The target is a bacterial albicidin resistance protein: MFEKYYTPEQRAQLAKRAEALGEERIREVEAEWPRLMEAVRAEMEKGTDPSAPRVQALARRWEALVEEFTGSDPGIEASLRRMYEQETTVHGINTASVRAMGEYIERALVADREEK

The starting design is a 94-residue, three-helix minibinder: SEEEKEELEELLEALIEEAAEYAEEAAEAGEEDSLSMFQFLIFLLQFLQKKLEEIEEEDLSEEEKEEKIEEIEDEADDIAAMLLWTVARFEERQ

Modelled complex:
């Protein structure tokens, strides 16, 4: 698959890129992301208001992770909403609960932004 | 250039398809950490697709458009590197 878009030399450069990011950091993200999603899901199941400080802290953590790898975008909450609305079409991945989670995170980010 | 933009669009779509195939495999294998990472990478790639689409909606100079395209391409390479690493780890666990 990578062979179509990346030559052997480019694939070696990708491996060096992964080393520059730090295998430690990639492993930390691998551990952090599921914990973050689980924490968000737990607050949703409790019925916690998305404007609550602890939900906003989770949403800011989510935003910081995304920004680390994609750069900052002030409209990130609107982007999140559009992306989750389309998730049912992404290659059979079960997205029903992820859609609700995305809307919850979006509400928290919007509320945080409006409080300034 | 538009050629660079179209190539980047194709690359992002291809990376998303690759990650989604591995996400399905990870889910079937019960590899929850790998599944979560593949889903994260898909999300990042989709975010880049939106950034690339937004370039057309802004009234930017050609120089500004080229700079944003290069920035997105660099970010896509970072995500591709993470995808390559994640695939290797997933396959080691199998």
């Amino acid at each position: 698959m990578f062979e179509k878009y990346y030559t052997p030399e480019q694939r070696a450069q990708l491996a060096k890129r992964a080393e520059a990011l730090g295998e430690e950091r990639i492993r930390e993200v691998e551990a952090e992301w599921p914990r973050l999603m689980e924490a968000v899901r737990a607050e949703m199941e409790k019925g916690t208001d998305p404007s609550a400080p602890r939900v906003q802290a989770l949403a800011r953590r989510w935003e910081a992770l995304v920004e680390e790898f994609t750069g900052s975008d002030p409209g990130i909450e609107a982007s999140l909403r559009r992306m989750y609305e389309q998730e049912t079409t992404v290659h059979g991945i079960n997205t029903a609960s992820v859609r609700a989670m995305g809307e919850y995170i979006e509400r928290a980010l919007v509320a945080d932004r409006e409080e300034k | 250039s538009e050629e660079e933009k179209e190539e980047l669009e194709e690359l992002l779509e291809a990376l998303i398809e690759e990650a989604a195939e591995y996400a399905e495999e990870a889910a079937e294998a019960g590899e929850e950490d790998s599944l979560s990472m593949f889903q994260f990478l898909i999300f990042l790639l989709q975010f880049l697709q939106k950034k690339l689409e937004e370039i057309e909606e802004e009234d930017l100079s050609e120089e500004e458009k080229e700079e944003k395209i290069e920035e997105i391409e660099d970010e896509a390479d970072d995500i591709a590197a993470m995808l390559l690493w994640t695939v290797a780890r997933f396959e080691e666990r199998q």

The site is mostly helical. Binder helix 1 lies against target Phe2, Tyr5 and Tyr6. Helix 2 covers a largely hydrophobic surface including target Trp33, Trp62, Val66, Phe69 and Thr70, while helix 3 runs along target Leu14 to Glu30.

All structures and binding effects here are computed predictions, and none has been measured. Each round edits the best design so far, called the reference. Residues belong to the binder unless labelled as the target's.

## Round 1: positions 44, 54, 82, 85

With Leu44 to Tyr, Glu54 to Arg, Met82 to Phe and Trp85 to Arg, the binder is predicted to bind more loosely.

Tyr44 loses leucine's contact with target Val66, and Phe82 loses methionine's with target Leu21. Position 54 switches its salt bridge from target Arg82 to target Asp73. Arg85 pairs with target Glu30 but gives up tryptophan's packing against target Glu23 and Arg27. The new charge pairs may not repay the lost packing, and the edits are dropped.

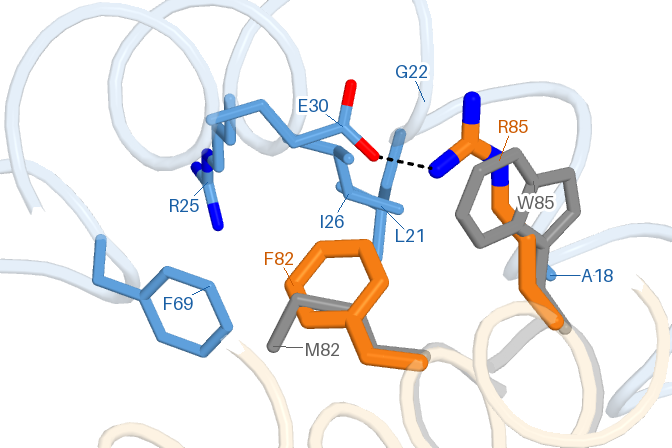
Trp85 to Arg and Met82 to Phe near target Leu21, Ile26, Glu30 and Phe69, with old side chains gray, new ones orange and target residues blue. These views use one predicted model apiece and draw its polar contacts as dashes; the text follows the consensus of the predictions, so the two can differ.

## Round 2: positions 11, 40, 47, 48

After Leu11 to Ala, Phe40 to Asp, Phe47 to Tyr and Leu48 to Gln, predicted binding deteriorates sharply.

The variant cannot be placed reliably, so only the old contacts offer clues. Phe40 sits among target Val29, Trp33, Leu65 and Phe69, where burying a carboxylate should be costly. However, Leu11 also packs against target Tyr5 and Tyr6, and Phe47 and Leu48 against target Thr70, so the blame may be shared. The reference stays.

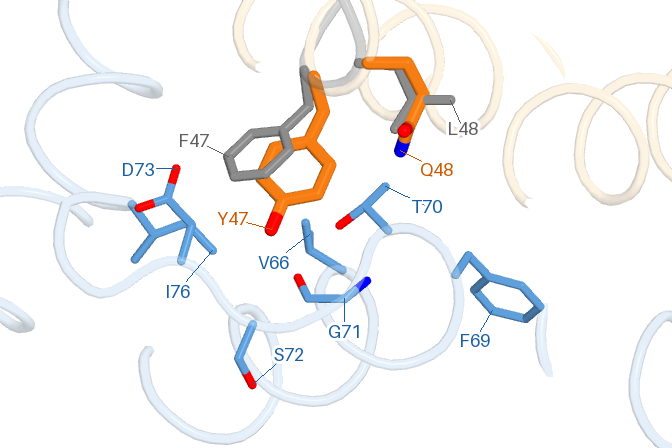
Phe47 to Tyr and Leu48 to Gln, overlaid on the reference pose near target Thr70, Asp73 and Ile76.

## Round 3: positions 40, 78

What Phe40 to Ser and Asp78 to Arg do to modelled binding is weaken it greatly.

Again, no dependable arrangement emerges. Serine is too small and polar to replace the ring in its hydrophobic pocket, and Arg78 puts a like charge where aspartate pairs with target Arg17. Either could explain the loss, and neither is kept.

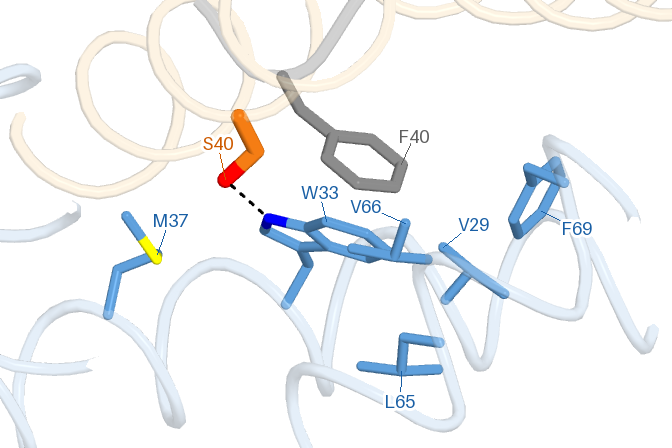
Phe40 to Ser among target Val29, Trp33, Leu65 and Phe69.

## Round 4: positions 43, 75

Put simply, Phe43 to Tyr and Glu75 to Gln are predicted to make the binder stick more tightly.

Tyr43 keeps its ring against target Trp62 and Val66 and adds a hydrogen bond to that tryptophan, trading contacts with target Leu80, Met83 and Tyr84 for target Val98. Gln75 still rests on target Thr70 and now hydrogen bonds to its backbone, as an amide can donate where a carboxylate cannot. Either bond could contribute, and both edits enter the reference.

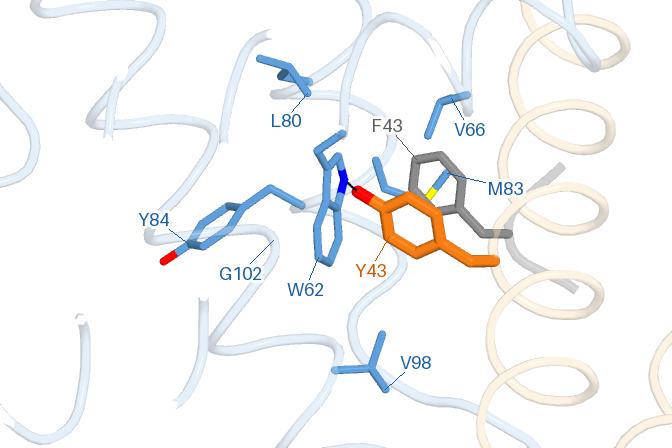
Phe43 to Tyr beside target Trp62, Val66, Tyr84 and Val98.

## Round 5: positions 21, 46

With Glu21 to Gln and Gln46 to Thr, the binder is expected to bind much like the reference.

Both original residues are peripheral. Position 21 loses a glancing contact with target His91, while Thr46 settles against target Met83, which glutamine only brushes. Little seems to be at stake, and the edits are not kept.

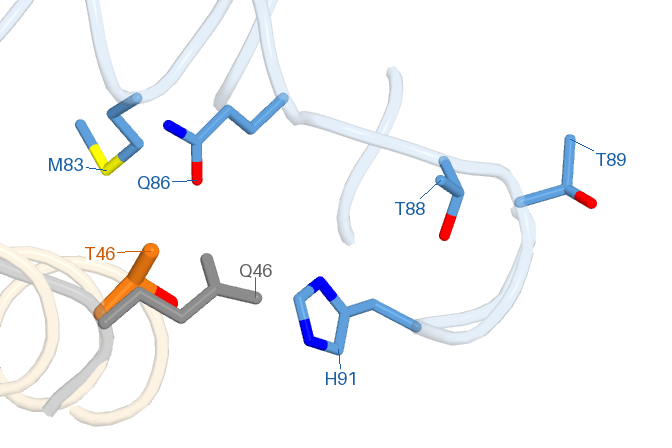
Gln46 to Thr near target Met83 and Gln86.

## Round 6: positions 18, 33, 44, 51

After Glu18 to Asn, Asp33 to Phe, Leu44 to Gln and Lys51 to Thr, computed binding deteriorates.

Polar Gln44 only grazes target Val66, Phe69 and Thr70, where leucine packs. Phe33 forfeits a salt bridge to target Arg35, and the short Thr51 loses lysine's hydrogen bond to the target Thr70 backbone. Asn18 moves from target Met1 to target Phe2 and Tyr5, apparently without compensating. The reference stands.

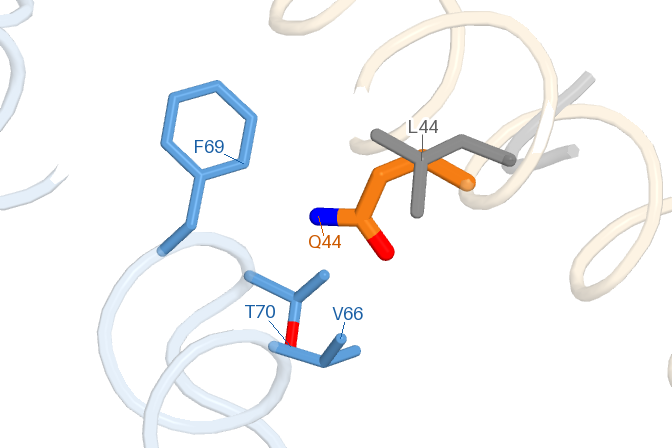
Leu44 to Gln facing target Val66, Phe69 and Thr70.

## Round 7: positions 35, 39, 44, 93

What Leu35 to Ala, Gln39 to Met, Leu44 to Phe and Arg93 to Glu do to predicted binding is weaken it severely.

The modelled complex is too uncertain to interpret. In the reference, Leu35 and Arg93 have little contact with the target, whereas Gln39 lies against target Val98 and Leu44 against the hydrophobic surface. Crowding by Phe44 is plausible but is not tested alone. All four edits are discarded.

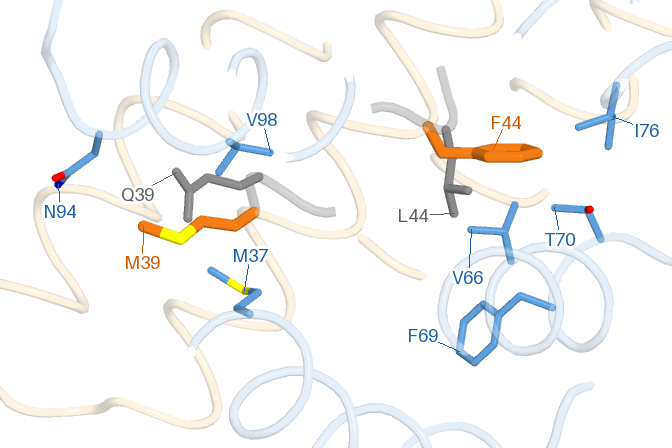
Leu44 to Phe and Gln39 to Met near target Val66, Phe69, Thr70 and Val98.

## Round 8: positions 11, 21, 44, 79

In short, Leu11 to Phe, Glu21 to Lys, Leu44 to Phe and Ile79 to Met are predicted to make the binder stick less tightly.

Phe11 retains target Tyr5 and Tyr6, and Lys21 finds no lasting partner. Met79 gains packing against target Phe69 as Phe44 loses it, while Leu48 and Lys51 let go of target Thr70. Tyr, Gln and Phe at 44 have all appeared in losing variants, suggesting that both leucine's shape and its hydrophobicity matter. Nothing carries forward.

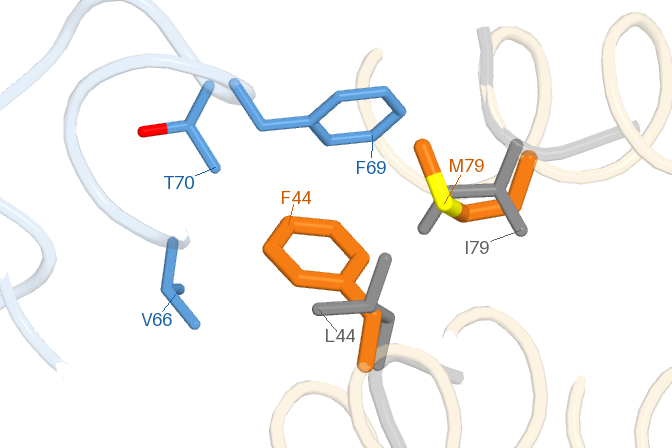
Leu44 to Phe and Ile79 to Met beside target Val66, Phe69 and Thr70.

## Round 9: positions 15, 51, 54, 77

With Leu15 to Ser, Lys51 to Arg, Glu54 to Ile and Asp77 to Gln, the binder is predicted to bind more tightly.

Ser15 gives up packing against target Phe2 and hydrogen bonds to target Tyr6, while position 77 moves its hydrogen bond from that tyrosine to target Arg17. Arg51 keeps the bond to the target Thr70 backbone and reaches target Leu80. Ile54 meets target Leu80 and Met83, whereas glutamate only skims target Arg82. The added hydrophobic contact may help, but the binder also shifts on the target, which blurs individual credit. All four edits join the reference.

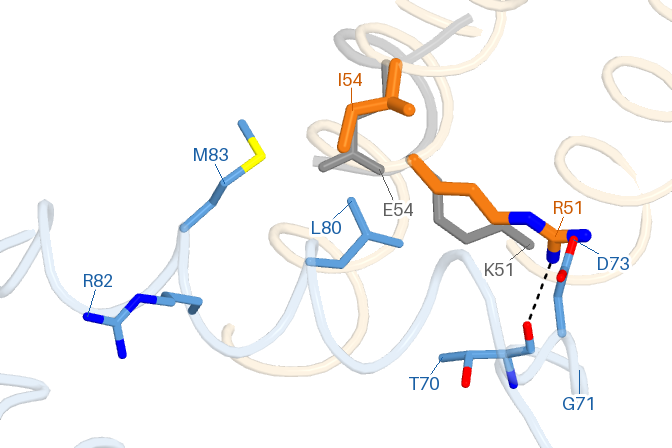
Lys51 to Arg and Glu54 to Ile near target Thr70, Leu80, Arg82 and Met83.

## Round 10: positions 36, 47

After Ser36 to Asn and Phe47 to Arg, modelled binding remains comparable.

Asn36 preserves the backbone hydrogen bond to target Trp33 and adds contact with target Met37. Arg47 loses the ring's contacts with target Thr70 and Tyr84, but still lies against target Leu80 and forms a salt bridge with target Glu63. Its long stem and charged tip may together stand in for the ring. The reference is unchanged.

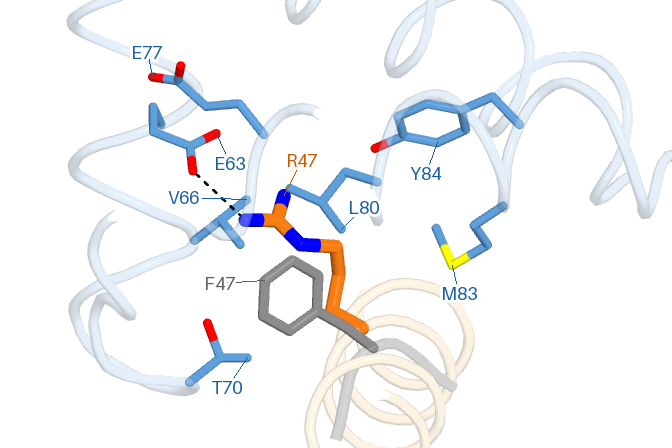
Phe47 to Arg among target Glu63, Val66, Leu80 and Tyr84.

## Round 11: positions 17, 85

What Glu17 to His and Trp85 to Tyr do to predicted binding is leave it about as is.

His17 keeps target Tyr5 but loses the hydrogen bond to target His91. Tyr85 still covers target Glu23 and Ile26, though no longer target Ala18, so a smaller aromatic seems tolerable. Neither edit is adopted.

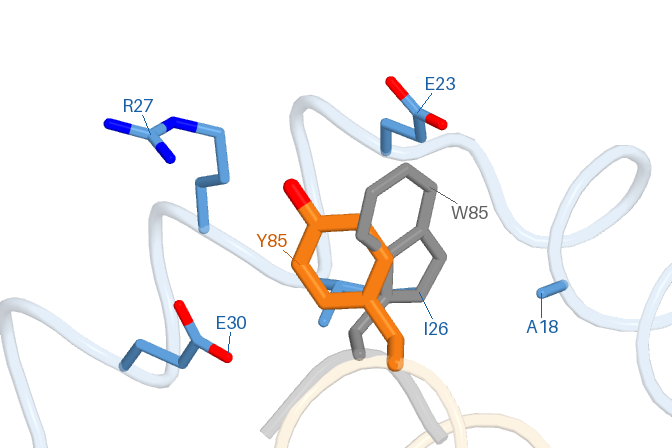
Trp85 to Tyr near target Ala18, Glu23 and Ile26.

## Round 12: positions 17, 24

Put simply, Glu17 to Arg and Glu24 to Thr are expected to make the binder stick more tightly.

The direct contacts do not explain it. Arg17 lies against target Tyr5 and His91 without glutamate's hydrogen bond, and Thr24 has less contact with target Ile93. The benefit may arise elsewhere, since Tyr22 now hydrogen bonds to the target Phe2 backbone and Arg93 pairs with target Glu30. Both edits carry forward.

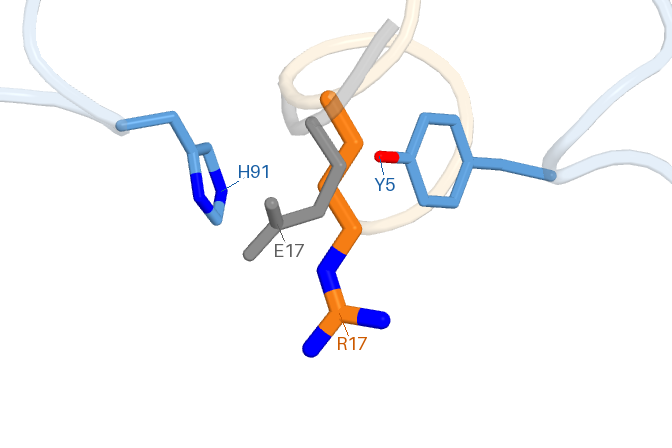
Glu17 to Arg beside target Tyr5 and His91.

## Round 13: positions 33, 81

With Asp33 to Gln and Ala81 to Asp, the binder is predicted to bind far more loosely.

Gln33 stays against target Pro34 but loses the salt bridge to target Arg35. Ala81 fits against target Arg17 and Ala18, whereas aspartate keeps only the arginine and forms no salt bridge with it. A charge in such close quarters may compound the loss at 33. The edits are dropped.

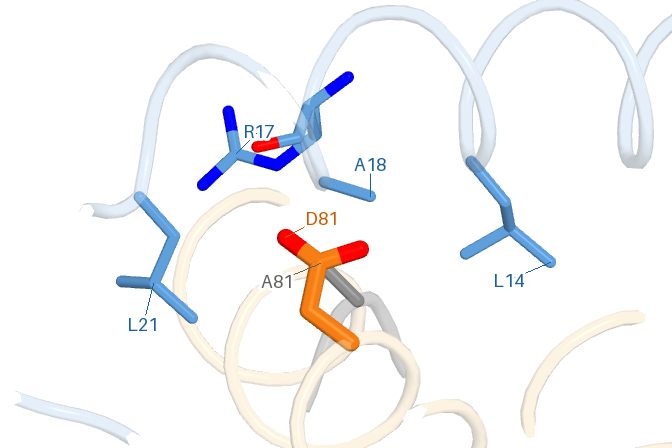
Ala81 to Asp facing target Leu14, Arg17, Ala18 and Leu21.

## Round 14: positions 24, 69

After Thr24 to Gln and Ile69 to Val, computed binding remains comparable.

Position 24 stays on the fringe near target Ile93, and neither side chain at 69 holds a contact with the target, which probably explains the indifference. The reference stays.

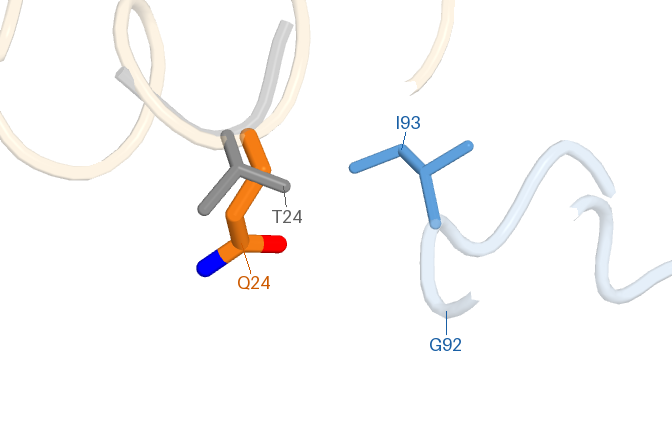
Thr24 to Gln near target Gly92 and Ile93.

## Round 15: positions 24, 88

What Thr24 to Gln and Ala88 to Glu do to modelled binding is weaken it.

Gln24 now rests on target Ile93. Since round 14 tolerates that edit, suspicion falls on Glu88, although neither it nor alanine keeps a target contact. The effect may be indirect, as Ala14 and Ser15 lose packing against target Tyr6 and Met37 leaves target Trp33. Neither edit is kept.

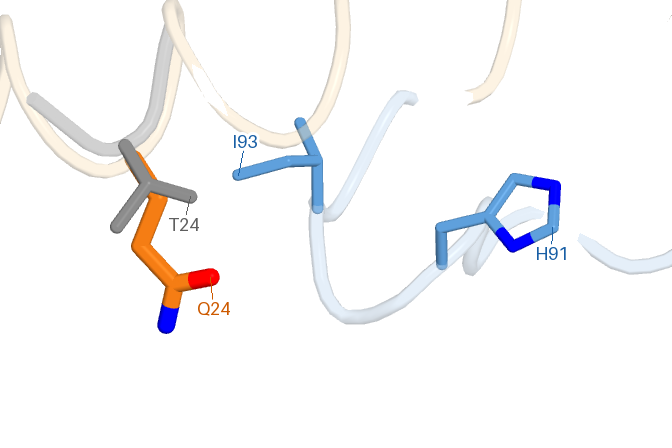
Thr24 to Gln near target His91 and Ile93.

## Round 16: positions 86, 89

In short, Thr86 to Lys and Arg89 to Asp are predicted to make the binder stick less tightly.

Arg89 bridges target Glu23 and Glu30 despite the nearby target Arg27. Asp89 pairs with that arginine instead, but puts a like charge beside target Glu30. Lys86, replacing a threonine that only brushes target Ile26, picks up target Glu30, apparently too little to offset the reversal. The reference stands.

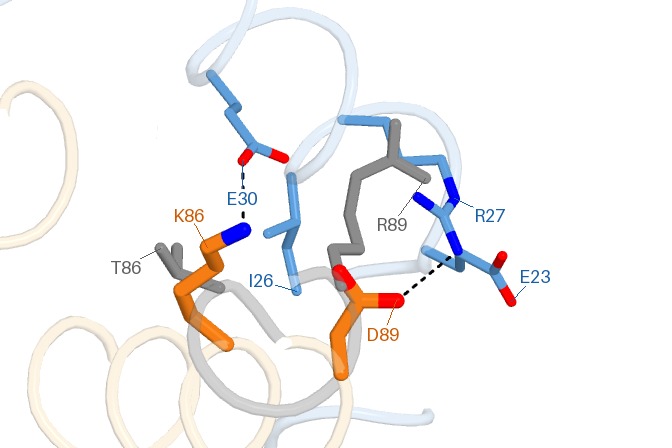
Arg89 to Asp and Thr86 to Lys near target Glu23, Ile26, Arg27 and Glu30.

## What the predictions favor

The best design comes from round 12 and combines the edits of rounds 4, 9 and 12. It is predicted to bind far better than the start, with a confidently modelled interface.

Its sequence is: SEEEKEELEELLEASIREAAEYATEAAEAGEEDSLSMFQFLIYLLQFLQKRLEIIEEEDLSEEEKEEKIEEIEDQAQDIAAMLLWTVARFEERQ

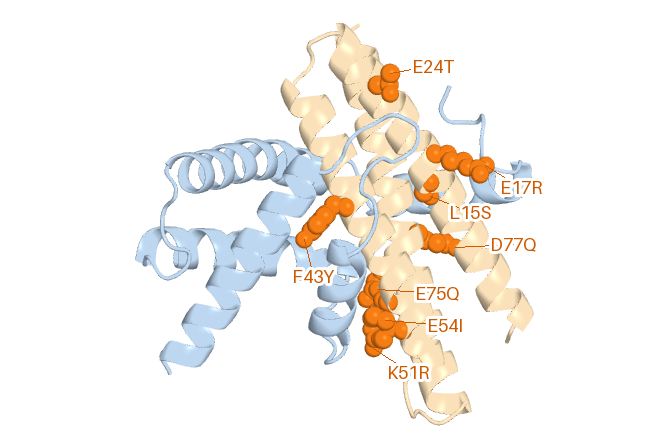
The final complex, with the target pale blue, the binder pale orange and side chains that differ from the start as orange spheres.

Because every round combines edits, preferences at single positions are inferences. On helix 2, the predictions favor a hydrophobic center, with Phe40 against target Trp33 and Phe69, and Leu44 against target Val66, Phe69 and Thr70. Position 43 suits an aromatic that can hydrogen bond, and in the final model its tyrosine bonds to target Tyr84. Nearby, Ile54 ends up against target Ala78 and Ser79, and Gln75 of helix 3 bonds to the target Thr70 backbone.

Around that center, the predictions favor matched charges: Asp33 with target Arg35, Arg51 with target Asp73, Asp74 and Asp78 with target Arg17, and Arg89 with target Glu23 and Glu30. Helix 1 holds the target's N-terminal segment through polar side chains that pack or hydrogen bond, including Ser15, Arg17, Glu18 and Tyr22. There appears to be room for Arg at 47 and Tyr at 85.

The predictions argue against small polar or acidic residues at 40, aromatic or polar replacements at 44, acids in place of Ala81 or Ala88, and removing or reversing the charges at 33, 78 and 89.